# Mutating a nanobody against a SnoaL-like domain-containing protein

The target is a SnoaL-like domain-containing protein from Cyanobacteriota.

Target sequence, possibly a single domain: MLSSQSSKSVDDLGDFTIEGISEATILQYFQSLNAGDFDATAALFAEDGVMHPPFESEIVGRDAIATYLKQEAQDIKAYPRQGIAETLENGEIQFQVTGKAQTSWCGVNVLWQFILNQQKQILYIKIKLLASPQELLNLRR

Starting nanobody, numbered sequentially rather than by an antibody scheme: QLQLVESGGGLVQAGGSMRLSCAASRNVLILAMGWHRQAPGKQRELVAKIADGITDYADSVKGRFTISRDNTKNTVYLQMNSLKVEDTAVYYCAALAAAPLRDYWGQGTQVTVSS

Co-folded model of the target and the binder:
């Protein structure tokens, strides 16, 4: 029998942390993504929000983002480790988050670049794969 | 969709050698390639992986198996030397593609090591 874990409420953000990031929207993005709740992930975006996956065209809008994630993100887990925030001139907030994307047998270093509006919705996320000596060393593990 | 095609398996006597090949069906950016194996009644286990020339091996095959990759052909190889009966398994090729970031798996090729 497949035992499913009940969805946790937004208030149950418990022990999940990213060094340097306290913004709930960023934490919820990774938590919902890793839980496979891609409708909840897409709901964190503004209505016309944009996801830019690595080496692919931009995906615009909550419905398109949810569809993409359901098709493409099932077997990859994101492990953000640390990041920084910067307030832009127009009052939007940019976040730079680094960590790993992991499968059962392999991982790569990733930079997630978020821009949030003042309502704390995701306007834009760009996902960059980092090709560095550090990435190569991580794959040895 | 990207497909991985294994070849080179078969029957070999213990102490012998065999080379497996796995080719990607399209020329796409592949970040890592590897070999897994599954013996009857056992769980699938990682055998070897390679990314940009960096290799990693299961302890049970170190010194006997060598993984290599020809990036111009998106092809990965597994050279298996000093084969043991315990190496008998279905060997699966795996690749981590970049766009989208996704695992792909081959159908598997049987390697049988007879005493």
């Amino acid at each position: 029998m497949l035992s499913s874990q009940s969805s946790k409420s937004v208030d149950d953000l418990g022990d999940f942390t990213i060094e340097g990031i306290s913004e709930a929207t960023i934490l919820q993005y990774f938590q919902s993504l890793n839980a496979g709740d891609f409708d909840a992930t897409a709901a964190l975006f503004a209505e016309d929000g944009v996801m830019h996956p690595p080496f692919e065209s931009e995906i615009v809008g909550r419905d398109a983002i949810a569809t993409y994630l359901k098709q493409e993100a099932q077997d990859i887990k994101a492990y953000p480790r640390q990041g920084i925030a910067e307030t832009l001139e127009n009052g939007e907030i940019q976040f730079q988050v680094t960590g790993k994307a992991q499968t059962s047998w392999c991982g790569v270093n990733v930079l997630w670049q978020f821009i949030l509006n003042q309502q704390k919705q995701i306007l834009y996320i760009k996902i960059k794969l980092l090709a560095s000596p550090q990435e190569l060393l991580n794959l040895r593990r | 969709q990207l497909q991985l095609v294994e070849s080179g398996g078969g029957l070999v006597q213990a102490g012998g050698s065999m080379r497996l090949s796995c080719a990607a069906s399209r020329n796409v950016l592949i970040l890592a390639m590897g070999w897994h194996r599954q013996a009857p009644g056992k769980q699938r286990e990682l055998v070897a992986k390679i990314a940009d020339g960096i290799t990693d091996y299961a302890d049970s095959v170190k010194g006997r198996f060598t993984i290599s990759r020809d990036n111009t052909k998106n092809t990965v190889y597994l050279q298996m030397n000093s084969l043991k009966v315990e190496d008998t398994a279905v060997y699966y090729c795996a690749a981590l593609a970049a766009a989208p970031l996704r695992d792909y798996w081959g159908q598997g090729t049987q390697v049988t090591v007879s005493s």

No experiment stands behind the structures or binding outcomes here; all are computed predictions.

1. The mutation P100T replaces a proline in the binder's CDR3 loop, whose contacts are unknown because the starting design cannot be placed reliably on the target. Does the variant gain or lose predicted affinity? It loses affinity, and the starting design stays. Its placement is also uncertain, so no contact explains the loss.

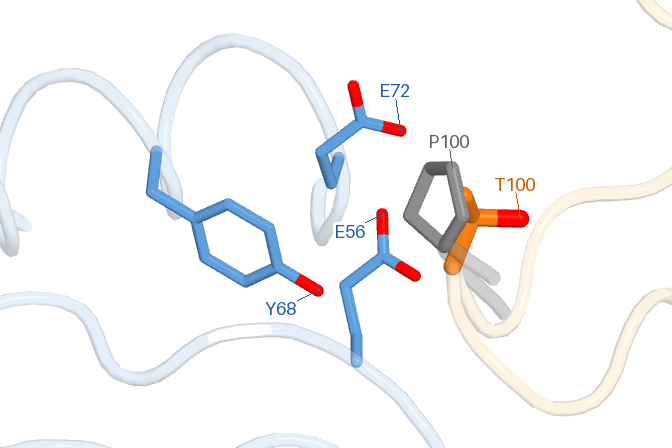
P100T, with the old side chain in gray, the new one in orange and target residues E56, Y68 and E72 in blue. Each close-up shows one of several predicted models, with close polar atoms joined by dashes; the text goes by what most predictions agree on, which may be fewer bonds.

2. A99W+P100K puts a large aromatic ring and a positive charge at two CDR3 positions with no established contacts. Is predicted binding preserved, improved or reduced? Reduced. No dependable binding mode emerges, and the effects of the two mutations cannot be separated.

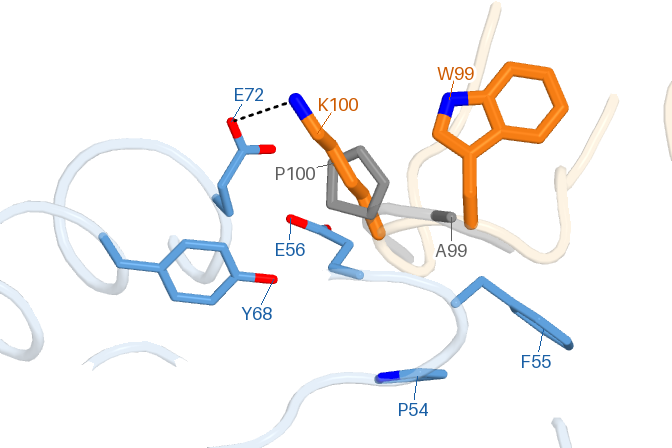
A99W+P100K, with target residues P54, F55, E56, Y68 and E72.

3. P100N+R102Y exchanges the same proline for a polar amide and a CDR3 arginine, also without known partners, for tyrosine. Is the binder expected to attach better than before? No, it is expected to attach less well. The modelled complex remains too uncertain to suggest why.

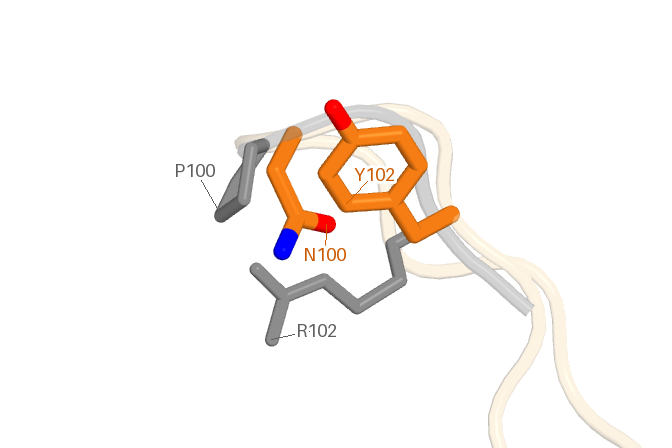
P100N+R102Y, with the old binder laid onto the new pose and no target residue close enough to draw.

4. L101D turns a hydrophobic CDR3 residue, its contacts still undefined, into an acidic one. Is this predicted to be a worse binder than the best design so far? Yes, it is. Losing a nonpolar side chain may matter, but there is no trustworthy structure to support that idea.

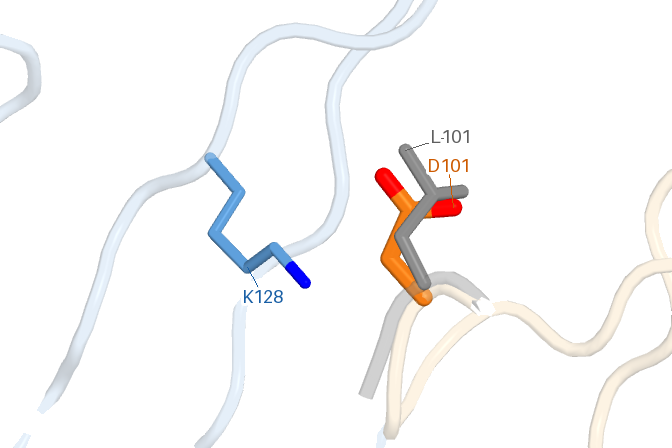
L101D and target residue K128, with the old binder laid onto the new pose.

5. I54M+A99L puts a flexible methionine in CDR2 and a larger hydrophobic residue in CDR3, at positions with no known partners. Does predicted affinity rise or fall? It falls, so the starting design still stands. The binder again finds no clear position, leaving the cause open.

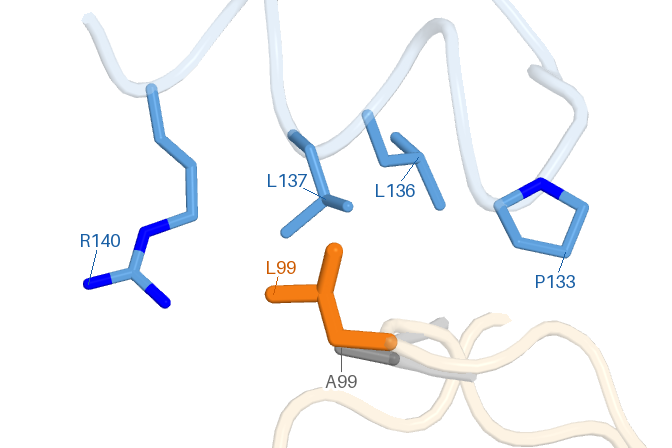
A99L and target residues P133, L136, L137 and R140, with the old binder laid onto the new pose.

6. A99S adds just a hydroxyl to that CDR3 alanine, whose contacts are unresolved. Is modelled binding preserved, improved or reduced? Improved, and A99S is carried forward. The binder now has a credible pose, in which S99 hydrogen-bonds to the backbone of target P54 and F55, bonds to target E56, and rests against the latter two. A small polar side chain probably suits this loop's exposed backbone and acidic group. That fits the losses with bulky tryptophan and leucine here, although neither was tried alone.

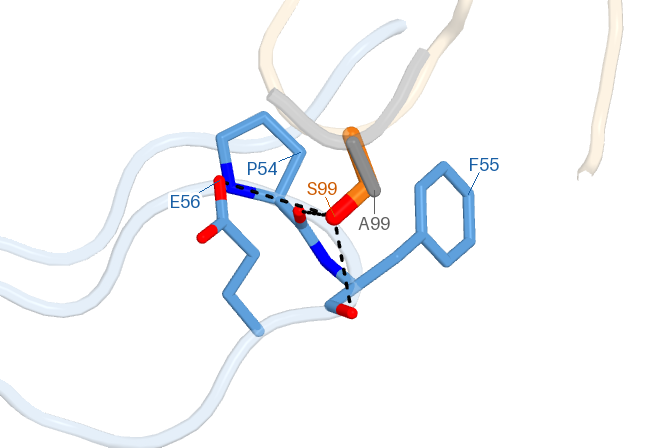
A99S, with target residues P54, F55 and E56.

7. M33V+A94I changes two binder residues beside target W105: M33 in CDR1 only grazes it, while A94 in CDR3 lies against it. Is the binder expected to attach better now? No, less well, and the pair is dropped. The pose becomes uncertain again. Isoleucine may crowd the tryptophan, though the loss of methionine could also contribute.

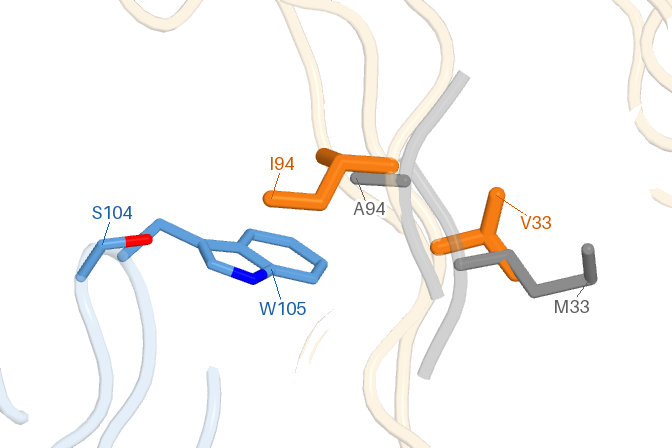
M33V+A94I, with target residues S104 and W105.

8. R102K+D103T alters two CDR3 residues. Binder R102 forms a salt bridge with target E72, while binder D103 hydrogen-bonds to target T103, S104 and W105 and leans on the first and last. Is the variant predicted to bind worse than the best design so far? No, better, and both mutations are kept. K102 retains the salt bridge and adds a hydrogen bond to the backbone of target Q71. The binder's new T103 touches and hydrogen-bonds to target W105 alone. Shedding a negative charge beside that ring may help, but either mutation could account for the gain.

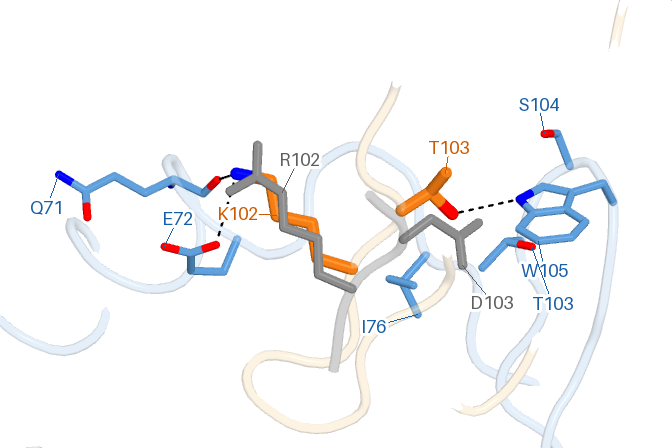
R102K+D103T, with target residues Q71, E72, I76, T103, S104 and W105.

9. A94F puts an aromatic ring on the binder alanine that sits against target W105. Does the variant gain or lose predicted affinity? It loses a great deal, and can no longer be placed with confidence. Aromatic rings can stack favorably, but here the phenylalanine probably takes up space that the tryptophan needs.

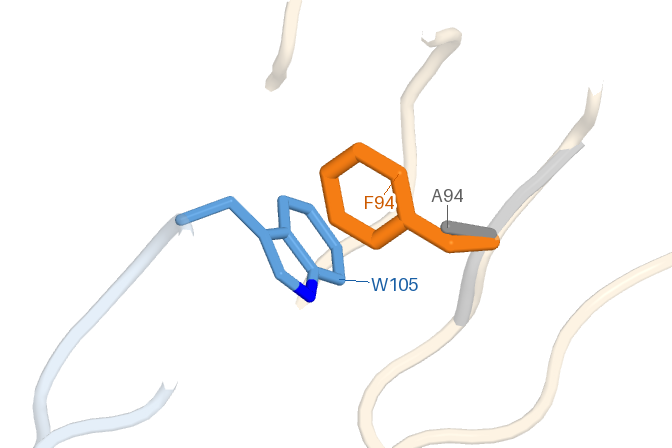
A94F and target residue W105, with the variant laid onto the earlier design's pose.

10. A94Y offers target W105 a ring with a hydroxyl in place of the same alanine contact. Is predicted binding preserved, improved or reduced? Sharply reduced, again without a reliable pose. Isoleucine, phenylalanine and tyrosine at this position all accompany losses, which suggests that it has room only for a small side chain.

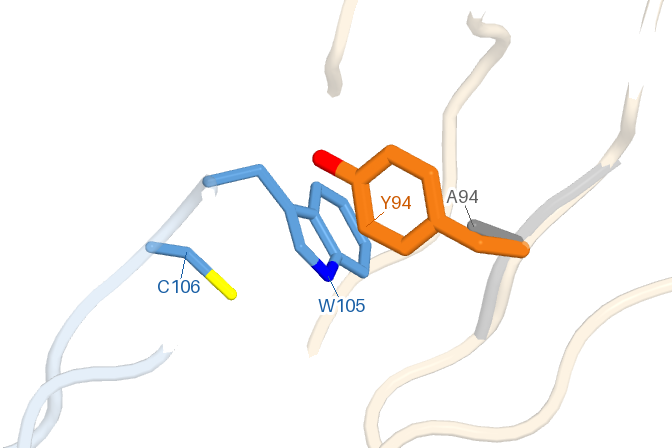
A94Y and target residues W105 and C106, with the variant laid onto the earlier design's pose.

11. D52K reverses the charge of a CDR2 residue that makes no consistent contact with the target. Is the binder expected to attach better than before? No, far less well. K52 touches target P133, outside the site used by the best design so far. The reversal may favor a different, poorer orientation, though this contact alone does not explain so large a loss.

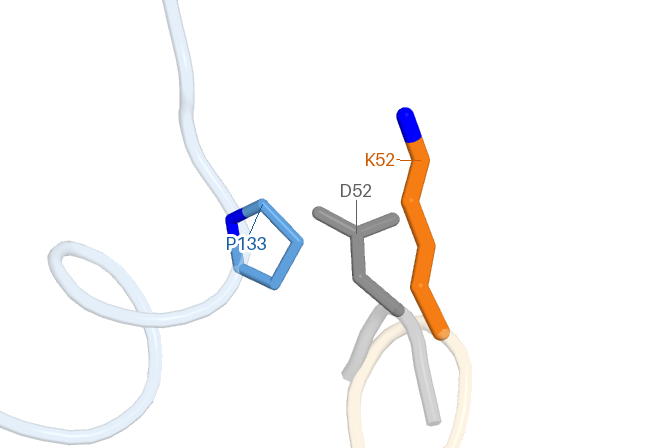
D52K and target residue P133, with the old binder laid onto the new pose.

12. P100N+T103S replaces the binder proline resting on target E72 and the binder threonine that touches and hydrogen-bonds to target W105. Is the predicted result a worse binder? Yes, much worse, with no dependable placement. Serine lacks a methyl group that may help seat the tryptophan, and asparagine may not suit the loop, as round 3 also hints. Neither effect is isolated.

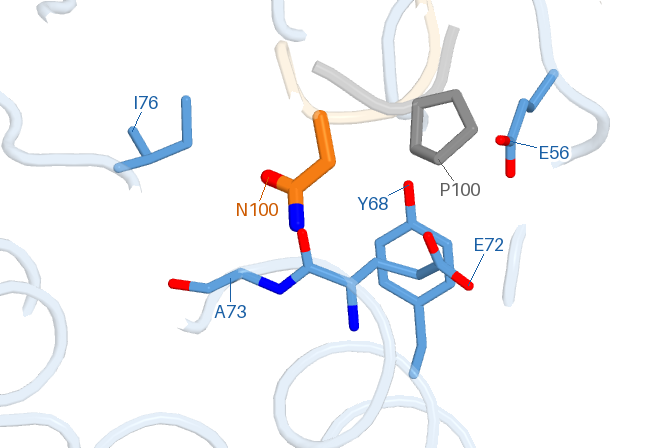
P100N, with target residues E56, Y68, E72, A73 and I76.

13. P100G swaps that rigid proline, still lying against target E72, for flexible glycine. Does the variant gain or lose predicted affinity? It gains affinity and becomes the best design so far. G100 makes a backbone-to-backbone hydrogen bond with target P54, although binder S99 loses its hold on target F55 and binder L101 leaves target I76. Threonine, lysine and asparagine also removed the proline, yet those variants all fared worse, albeit in other sequence contexts. Glycine's particular flexibility or small size probably lets the two backbones meet.

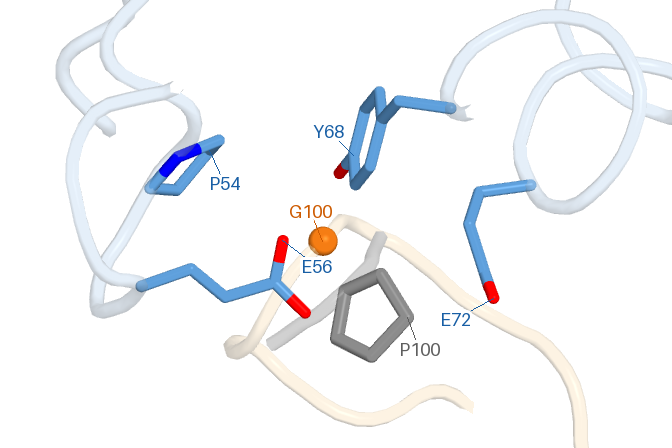
P100G, with target residues P54, E56, Y68 and E72.

14. A97S adds a hydroxyl to a CDR3 alanine with no lasting target contact. Is computed binding preserved, improved or reduced? Roughly preserved, and the mutation is not kept. S97 finds no regular partner either. The same substitution helped at position 99, presumably because hydrogen-bonding groups lie within reach there.

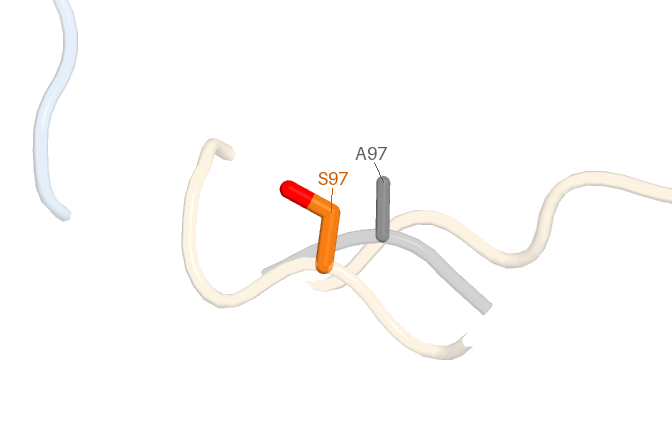
A97S, with no target residue close enough to draw.

15. T103V replaces the hydroxyl with a methyl group on the binder threonine that lies against target W105 and hydrogen-bonds to it. Is the binder expected to attach better? No, far less well, and its pose is no longer reliable. Valine has nearly the same shape, so the likely cause is losing the hydrogen bond that both aspartate and threonine make. Whether a hydroxyl is enough remains unclear, since serine appeared only in the losing pair of round 12.

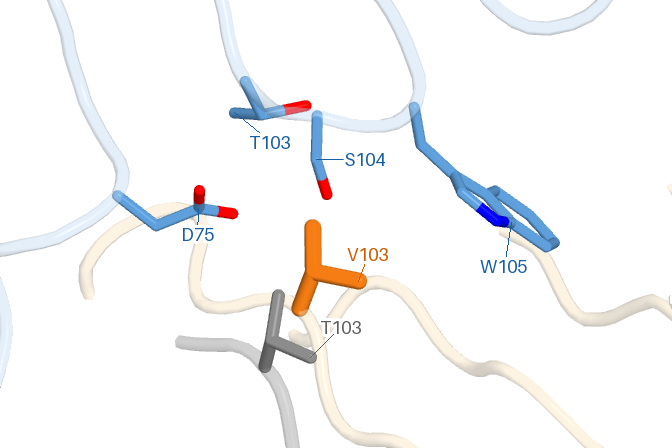
Binder mutation T103V, with target residues D75, T103, S104 and W105.

16. L29N+A51S makes two binder positions more polar: L29 in CDR1 contacts target F55, while A51 in CDR2 has no steady partner. Is this predicted to bind worse than the best design so far? No, better, and both mutations are kept. Neither new residue touches the target consistently, but the binder's framework residue L46 now meets target W105. The binder may settle differently around the tryptophan, although the contacts do not reveal which mutation is responsible.

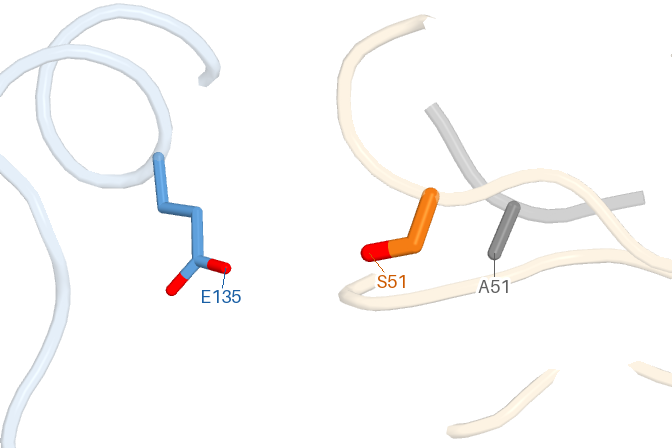
A51S, with target residue E135.

The best design overall carries L29N+A51S+A99S+P100G+R102K+D103T. It is predicted to bind far better than the starting nanobody, and its interface is modelled with confidence.

Final sequence: QLQLVESGGGLVQAGGSMRLSCAASRNVNILAMGWHRQAPGKQRELVAKISDGITDYADSVKGRFTISRDNTKNTVYLQMNSLKVEDTAVYYCAALAASGLKTYWGQGTQVTVSS

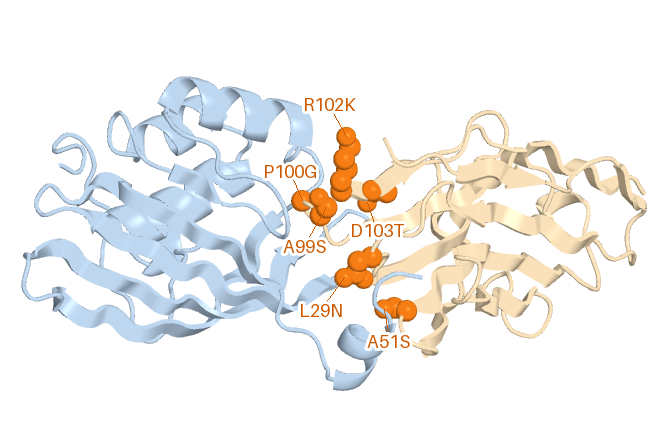
The whole final complex, with the target in pale blue, the binder in pale orange and the side chains that differ from the start as orange spheres.

What does this target want from a binder? The predictions favor a snug pocket for target W105, lined by binder A32, H36, L46, K49, A94, L96 and T103, with K49 also hydrogen-bonding to the tryptophan's backbone. Within that pocket, they favor a small residue at position 94 and a hydrogen-bonding threonine at 103.

Along target P54 to E56, they favor a small polar serine at binder position 99 to bond with E56, and glycine at 100 to pair with the P54 backbone. A positive charge at binder position 102 complements target E72. Nonpolar contacts complete the modelled interface, though most were not tested by mutation: binder A98 meets target F55, binder L96 meets target C106, binder L31 and L101 meet target V108, and L101 also reaches target L129.

The predictions disfavor aromatic bulk at binder position 94, valine at 103, lysine at 52 and, in the starting design, threonine at 100 and aspartate at 101. Large residues at 99 also look unfavorable, though that evidence comes only from paired mutations.